# Tuning a minibinder against a MarR family regulator

The surface covered by this binder is mostly helical: a stretch of hydrophobic side chains bordered by polar and charged ones. It belongs to a MarR family transcriptional regulator from Eubacteriales, and its partner is a three-helix minibinder of 67 residues.

Target sequence: MHFARYGLSSAKFNALIHLYMAGDRGLTQSELGNKVMVSRPTISGLIERLEKEDLVLRNTDPADKRVFRVCLTNRAFVLMHAFLPVHNDYMHKVMLTLDRHEKEALISLLEKIKKGLERV

Starting binder: MTEEKARESMRTVSDVLAGLGVRSQEVAWALFAAAFDFYEEDNPEEASDELFTRMSVEGVDYFASLQ

Modelled complex:
């Protein structure tokens, strides 16, 4: 629930982080939907809400004016820059539940599971 | 632990989660923190929140590509 203190939801954060990574180029609606792993109607509604909150804007693609690209606003960039250290600290604190040996065991067990998946 | 090994561990997290049908990027991000802790222990002066963020976002992007 640490998202809510910043006016975020998991869905909004996922969209904003992918747009943050994409930089000034932004992403098409289709690209963003794929990265957030949601349907086209769902991503369209999410983008509309983010626009209303002044977190994203739409630009035409210079190469094809029938295509638009979703980009962060400056307000969203500032928000994400302030929030990401908080998010990272939260994830680190969650992982403090495990000691070093337990973290090592966890990664080792994931490697074994990966090998199992490759054999089937 | 090198930076490349930490990235490999994050890809392993993503491969396993995707292979098990887990779609939660939050779960992936939490497990990336475990992988980054090993890098930070070996490289305390080079580790930073910005590096963890960059590596984790790369990991989430990879995780999404497997879906």
């Amino acid at each position: 629930m640490h998202f809510a203190r910043y006016g975020l939801s998991s869905a909004k954060f996922n969209a904003l982080i992918h747009l943050y990574m994409a930089g000034d180029r932004g992403l098409t609606q289709s690209e963003l939907g794929n990265k957030v792993m949601v349907s086209r109607p769902t991503i369209s509604g999410l983008i509309e809400r983010l626009e209303k909150e002044d977190l994203v804007l739409r630009n035409t693609d210079p190469a094809d004016k029938r295509v638009f690209r979703v980009c962060l606003t400056n307000r969203a960039f500032v928000l994400m820059h302030a929030f990401l250290p908080v998010h990272n600290d939260y994830m680190h604190k969650v992982m403090l539940t495990l000691d070093r040996h337990e973290k090592e065991a966890l990664i080792s067990l994931l490697e074994k599971i990966k090998k199992g998946l490759e054999r089937v | 632990m090198t930076e490349e090994k930490a990235r490999e561990s994050m890809r392993t997290v993503s491969d396993v989660l995707a292979g098990l049908g887990v779609r939660s990027q939050e779960v992936a991000w939490a497990l990336f923190a475990a992988a980054f802790d090993f890098y930070e222990e070996d490289n305390p002066e080079e580790a930073s929140d910005e590096l963890f963020t960059r590596m984790s976002v790369e990991g989430v992007d990879y995780f999404a590509s497997l879906q």

The binder's first helix lies against target residues L110, E111, I113 and K114. Its second helix reaches from the target's F3 and F13 past M91 to R100, while its third meets the target's I17, M21, K35 and N88. All structures and outcomes here are computed rather than measured, with binding predicted from how a model rates the interface.

Each mutant carries one mutation and is compared with the running best, which at first is the starting binder.

## The first two helices and their connecting loop

Changing V to R at position 13 is predicted to impair binding severely. The valine, in the first helix, only grazes the target's L110, and the arginine mutant cannot be placed reliably. A long, charged side chain may be hard to accommodate beside that leucine, though no dependable structure shows it.

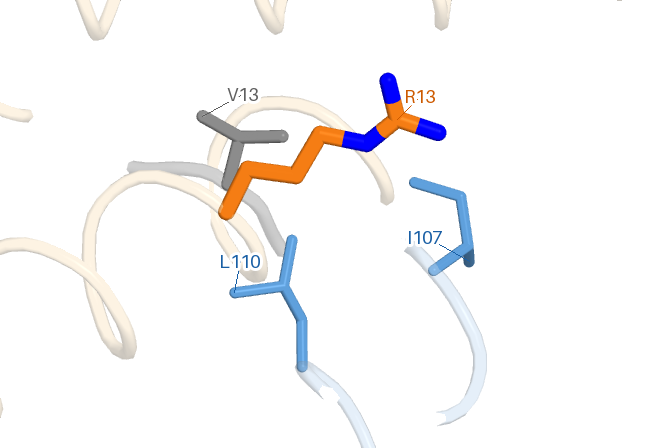
V to R at binder position 13, with the old side chain in gray, the new one in orange and target residues I107 and L110 in blue. These views use one predicted model apiece and draw its polar contacts as dashes; the text counts only contacts that most of the models share.

With W to I at position 29, predicted binding is weaker. This second-helix tryptophan rests against the target's F13, I17, H87 and M91 and forms a hydrogen bond with H87. The mutant's pose is uncertain, but isoleucine has neither the broad ring nor its hydrogen bond donor, which suggests that hydrophobicity alone is not enough here.

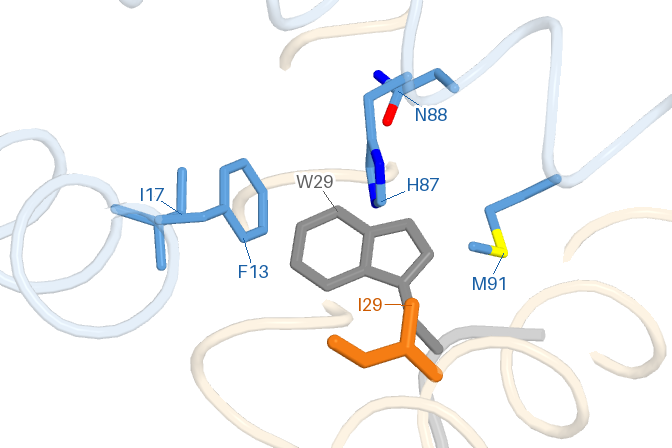
W to I at binder position 29, among target residues F13, I17, H87, N88 and M91.

The mutation R to K at position 23 leaves predicted binding about the same. From its loop, the arginine leans on the target's M37 and hydrogen bonds to its backbone. Lysine only brushes M37, while the binder's Q25 gains a hydrogen bond to the target's N14. The loss and gain may offset each other, and the running best keeps its arginine.

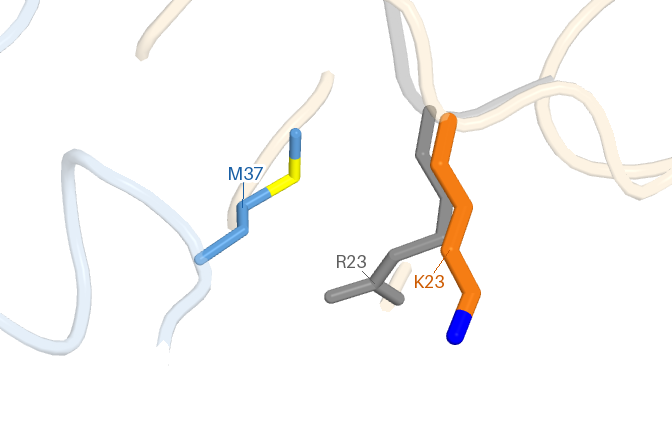
R to K at binder position 23, beside target residue M37.

## The third helix

Mutating V to M at position 57 makes little difference to predicted binding. Valine already touches the target's I17 and M21, and the longer methionine also reaches Y20. Elsewhere, the binder's R23 loses its hydrogen bond to target M37, and the binder's D37 loses close contact with target K103, possibly cancelling any benefit. The starting binder remains the running best.

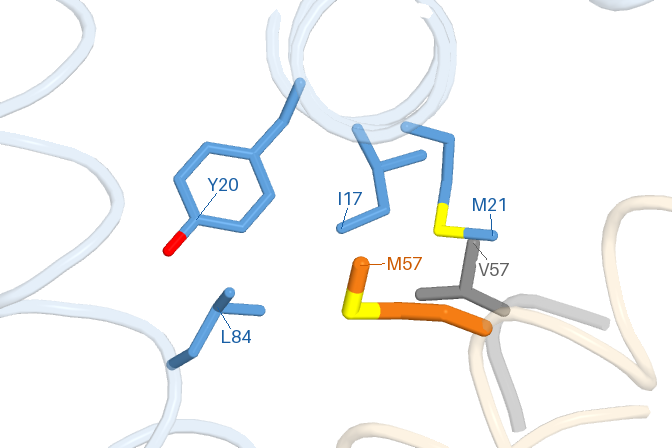
V to M at binder position 57, with target residues I17, Y20, M21 and L84.

## Along the second helix

The mutant with A to R at position 34 is predicted to bind worse. Alanine sits just within reach of the target's M95, and no trustworthy arrangement emerges for arginine. Its bulk is a plausible cause, perhaps compounded by bringing positive charge near the target's K103.

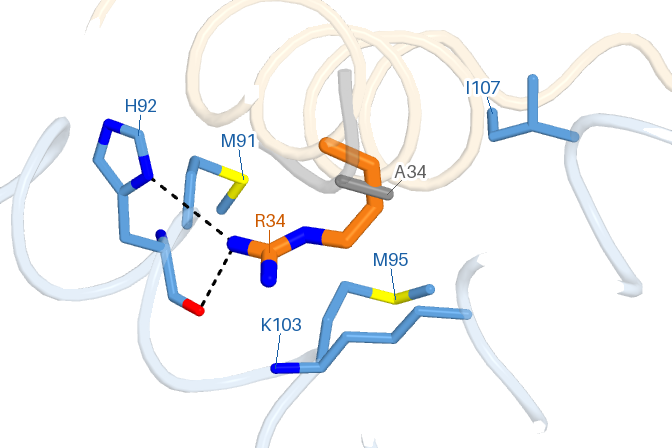
A to R at binder position 34, near target residues M91, H92, M95, K103 and I107.

Changing A to V at position 35 is predicted to boost binding greatly. Where alanine hardly reaches the target's I107, valine settles against it. The added methyl groups probably fill a small gap and shield hydrophobic surface from water. This mutant becomes the running best, and V35 is carried forward.

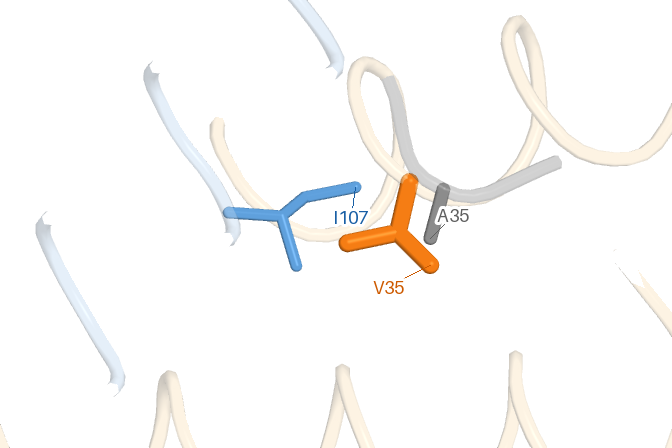
A to V at binder position 35, beside target residue I107.

On that background, A to L at position 34 is predicted to diminish binding. The alanine now rests on the target's M95, and leucine extends this contact to K103, L106 and I107. However, the binder's V35 loses its hold on target I107. As with arginine, the side chain may be too large for the site: touching more of the target need not help if a neighbor is displaced.

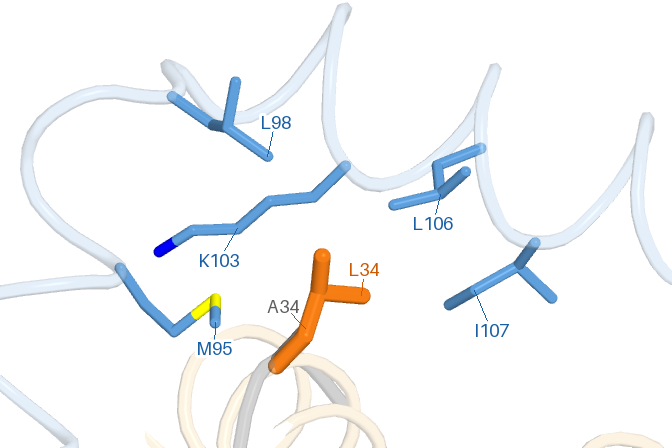
A to L at binder position 34, among target residues M95, L98, K103, L106 and I107.

Predicted binding is weaker after D to Y at position 42. Aspartate forms a salt bridge with the target's R100, whereas tyrosine offers it a hydrogen bond without an opposing charge. The backbone of the binder's D49 also loses its hydrogen bond to target N88. A negative charge seems the better partner for this arginine.

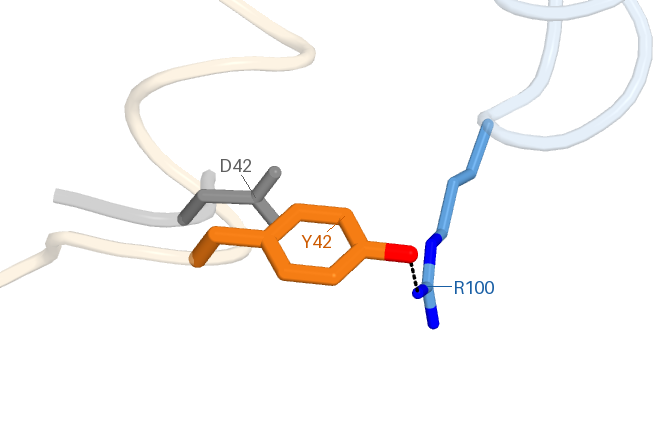
D to Y at binder position 42, next to target residue R100.

The mutation A to E at position 33 is predicted to impair binding. Alanine lies against the target's M91, and glutamate spreads to H92 and M95 as well. The binder's D37 loses close contact with target H92, although its Q25 gains a hydrogen bond to target N14. Crowding, and the cost of placing a charge among methionines, may both contribute.

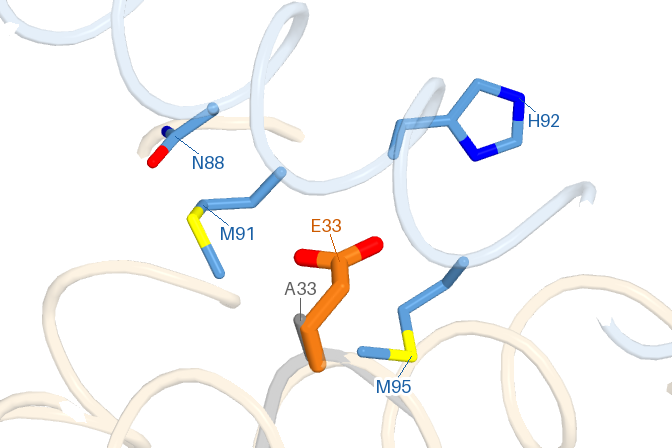
A to E at binder position 33, with target residues N88, M91, H92 and M95.

With A to L at position 33, the binder is predicted to bind far worse. Leucine likewise adds the target's H92 and M95 to alanine's contact with M91. Meanwhile, packing is lost between binder W29 and target H87 and between binder D37 and target H92, as is the backbone hydrogen bond from binder D49 to target N88. Since charged and nonpolar replacements both lose ground, size is the likely shared problem.

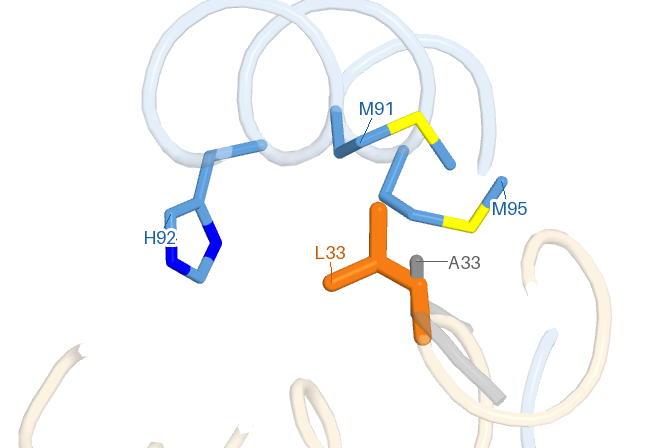
A to L at binder position 33, with target residues M91, H92 and M95.

Mutating W to T at position 29 is predicted to diminish binding. In the running best, tryptophan contacts the target's F13, H87 and M91 and hydrogen bonds to H87. Threonine retains only a glancing touch on M91. Together with the isoleucine mutant, this suggests that smaller, branched side chains cannot span the surface that the ring covers.

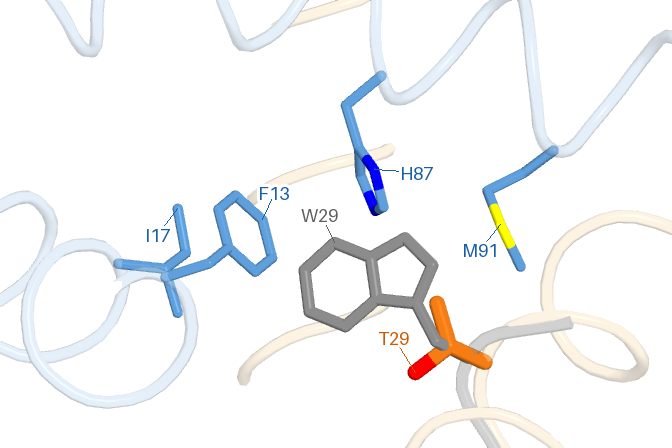
W to T at binder position 29, among target residues F13, I17, H87 and M91.

After F to V at position 38, predicted binding is much stronger. Phenylalanine lies against the target's R100, E104 and I107, while valine meets K103 and E104, and the binder's D37 loses close contact with target H92. These contacts do not readily explain so large a gain, though a compact side chain may fit more easily among the long, charged ones. The new running best carries V35 and V38.

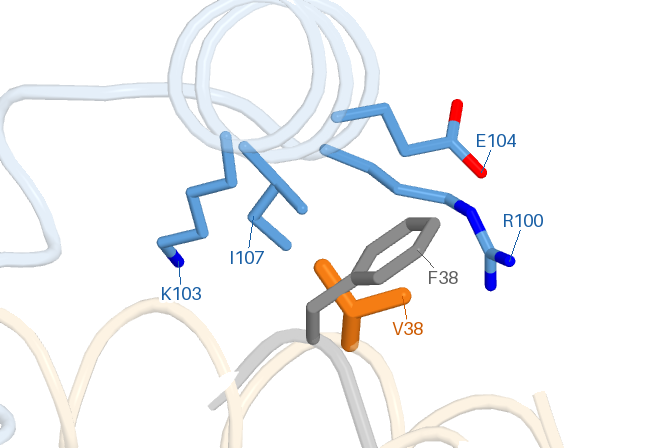
F to V at binder position 38, near target residues R100, K103, E104 and I107.

Changing E to T at position 26 is predicted to improve binding. Glutamate touches the target's F3 and hydrogen bonds to S10 and N14, whereas threonine only skims F3, S10 and M91. The lost contacts would suggest the opposite outcome. One possibility is that those hydrogen bonds do not repay the cost of drawing a charged group out of water. T26 joins both valines in the running best.

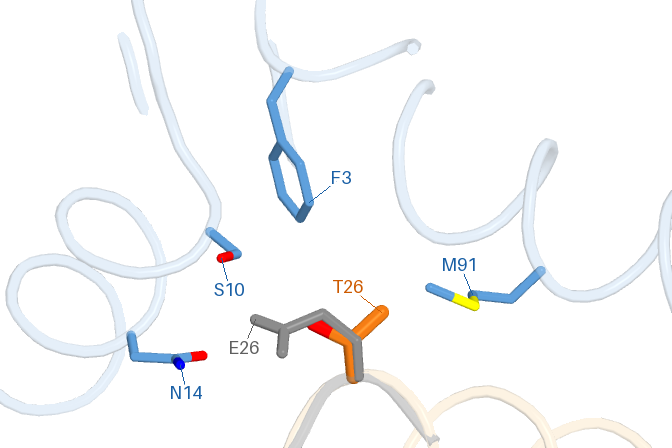
E to T at binder position 26, with target residues F3, S10, N14 and M91.

## The end of the first helix

The mutant with G to V at position 19 is predicted to bind much worse. Glycine makes marginal contact with the target's L117, and valine sits more fully against it, so the contacts alone do not account for the drop. The helix may need a very close approach here, or a backbone shape that suits glycine better than a branched residue.

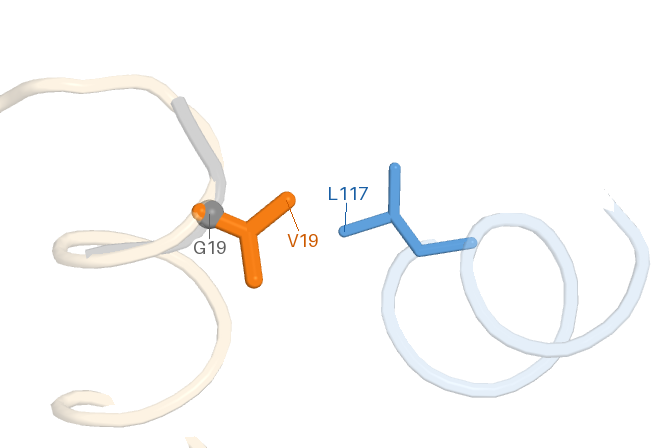
G to V at binder position 19, beside target residue L117.

## Around the target's K35 and M37

The mutation Q to F at position 67 gives weaker predicted binding. At the binder's C terminus, either side chain rests on the target's M37, and the differences appear elsewhere. Binder W29 gains contact with target I17 and a hydrogen bond to N88, but binder F52 parts from target H92, and binder D61 loses its hydrogen bond to target H18. The ring may shift the third helix unfavorably.

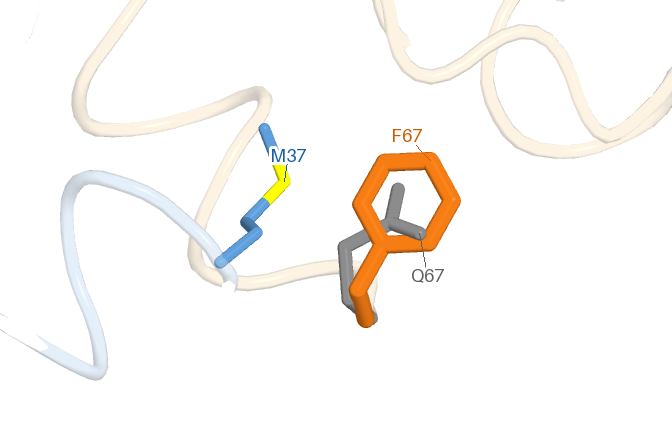
Q to F at binder position 67, next to target residue M37.

Changing Q to N at position 25 is predicted to impair binding. Glutamine touches the target's N14 and hydrogen bonds to the backbone of its K35. Asparagine still touches N14 and hydrogen bonds there instead, while binder W29 gains a hydrogen bond to target N88. The same amide, on a chain one carbon shorter, apparently cannot reach the backbone, and the new bonds seem not to compensate.

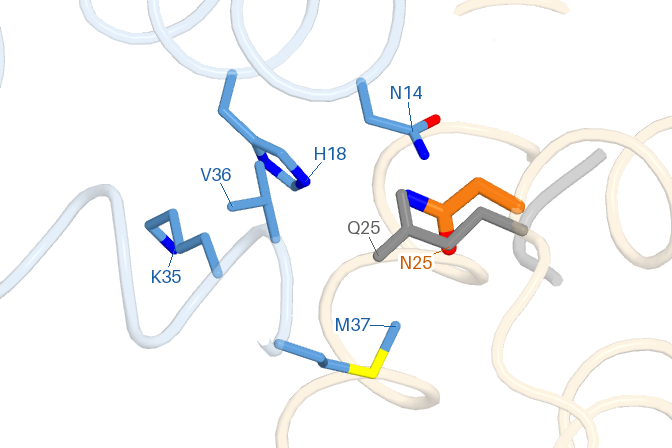
Q to N at binder position 25, among target residues N14, H18, K35, V36 and M37.

## The whole interface

The overall best design combines E to T at position 26, A to V at position 35 and F to V at position 38. It is predicted to bind far better than the start, and its interface is modelled with confidence.

Final binder: MTEEKARESMRTVSDVLAGLGVRSQTVAWALFAAVFDVYEEDNPEEASDELFTRMSVEGVDYFASLQ

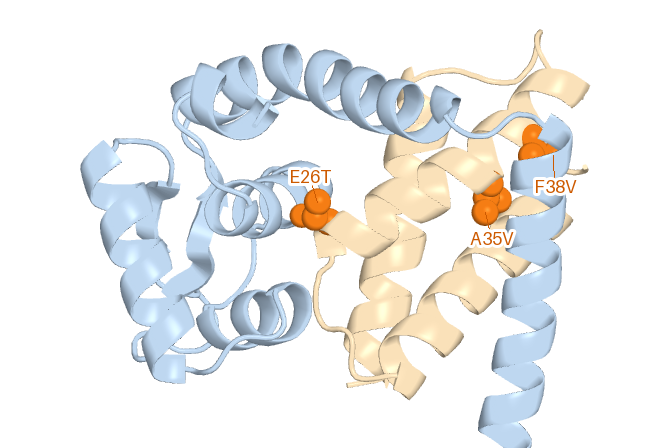
The final complex, with the target in pale blue, the binder in pale orange and the side chains that differ from the start as orange spheres.

The predictions favor a second helix whose side chains are closely matched in size to the target surface. Binder position 29 does best with the large tryptophan ring against the target's F13, H87 and M91, while positions 33 and 34 favor alanine opposite the target's M91 and M95. Valine suits position 35, where it reaches target I107, and position 38, beside target K103 and E104. At position 26, small, neutral threonine is preferred to glutamate.

Around this center, the predictions favor keeping the binder's D42 paired with target R100 and its Q25 within reach of the target's K35 backbone. The modelled interface also includes salt bridges from binder D15, D37, E41 and D61 to target K114, K103, R100 and K35, respectively, and packing by binder T12, V16, F52 and T53, although no mutant tests these positions. Lysine at binder position 23 and methionine at 57 are tolerated without a predicted gain.

The predictions disfavor arginine at binder position 13, valine in place of G19, added bulk at 33 or 34, a smaller residue at 29, and the aromatic rings tried at 38, 42 and 67. Extra contacts alone are a poor guide on this target, so judge each mutation by its effect on the whole interface.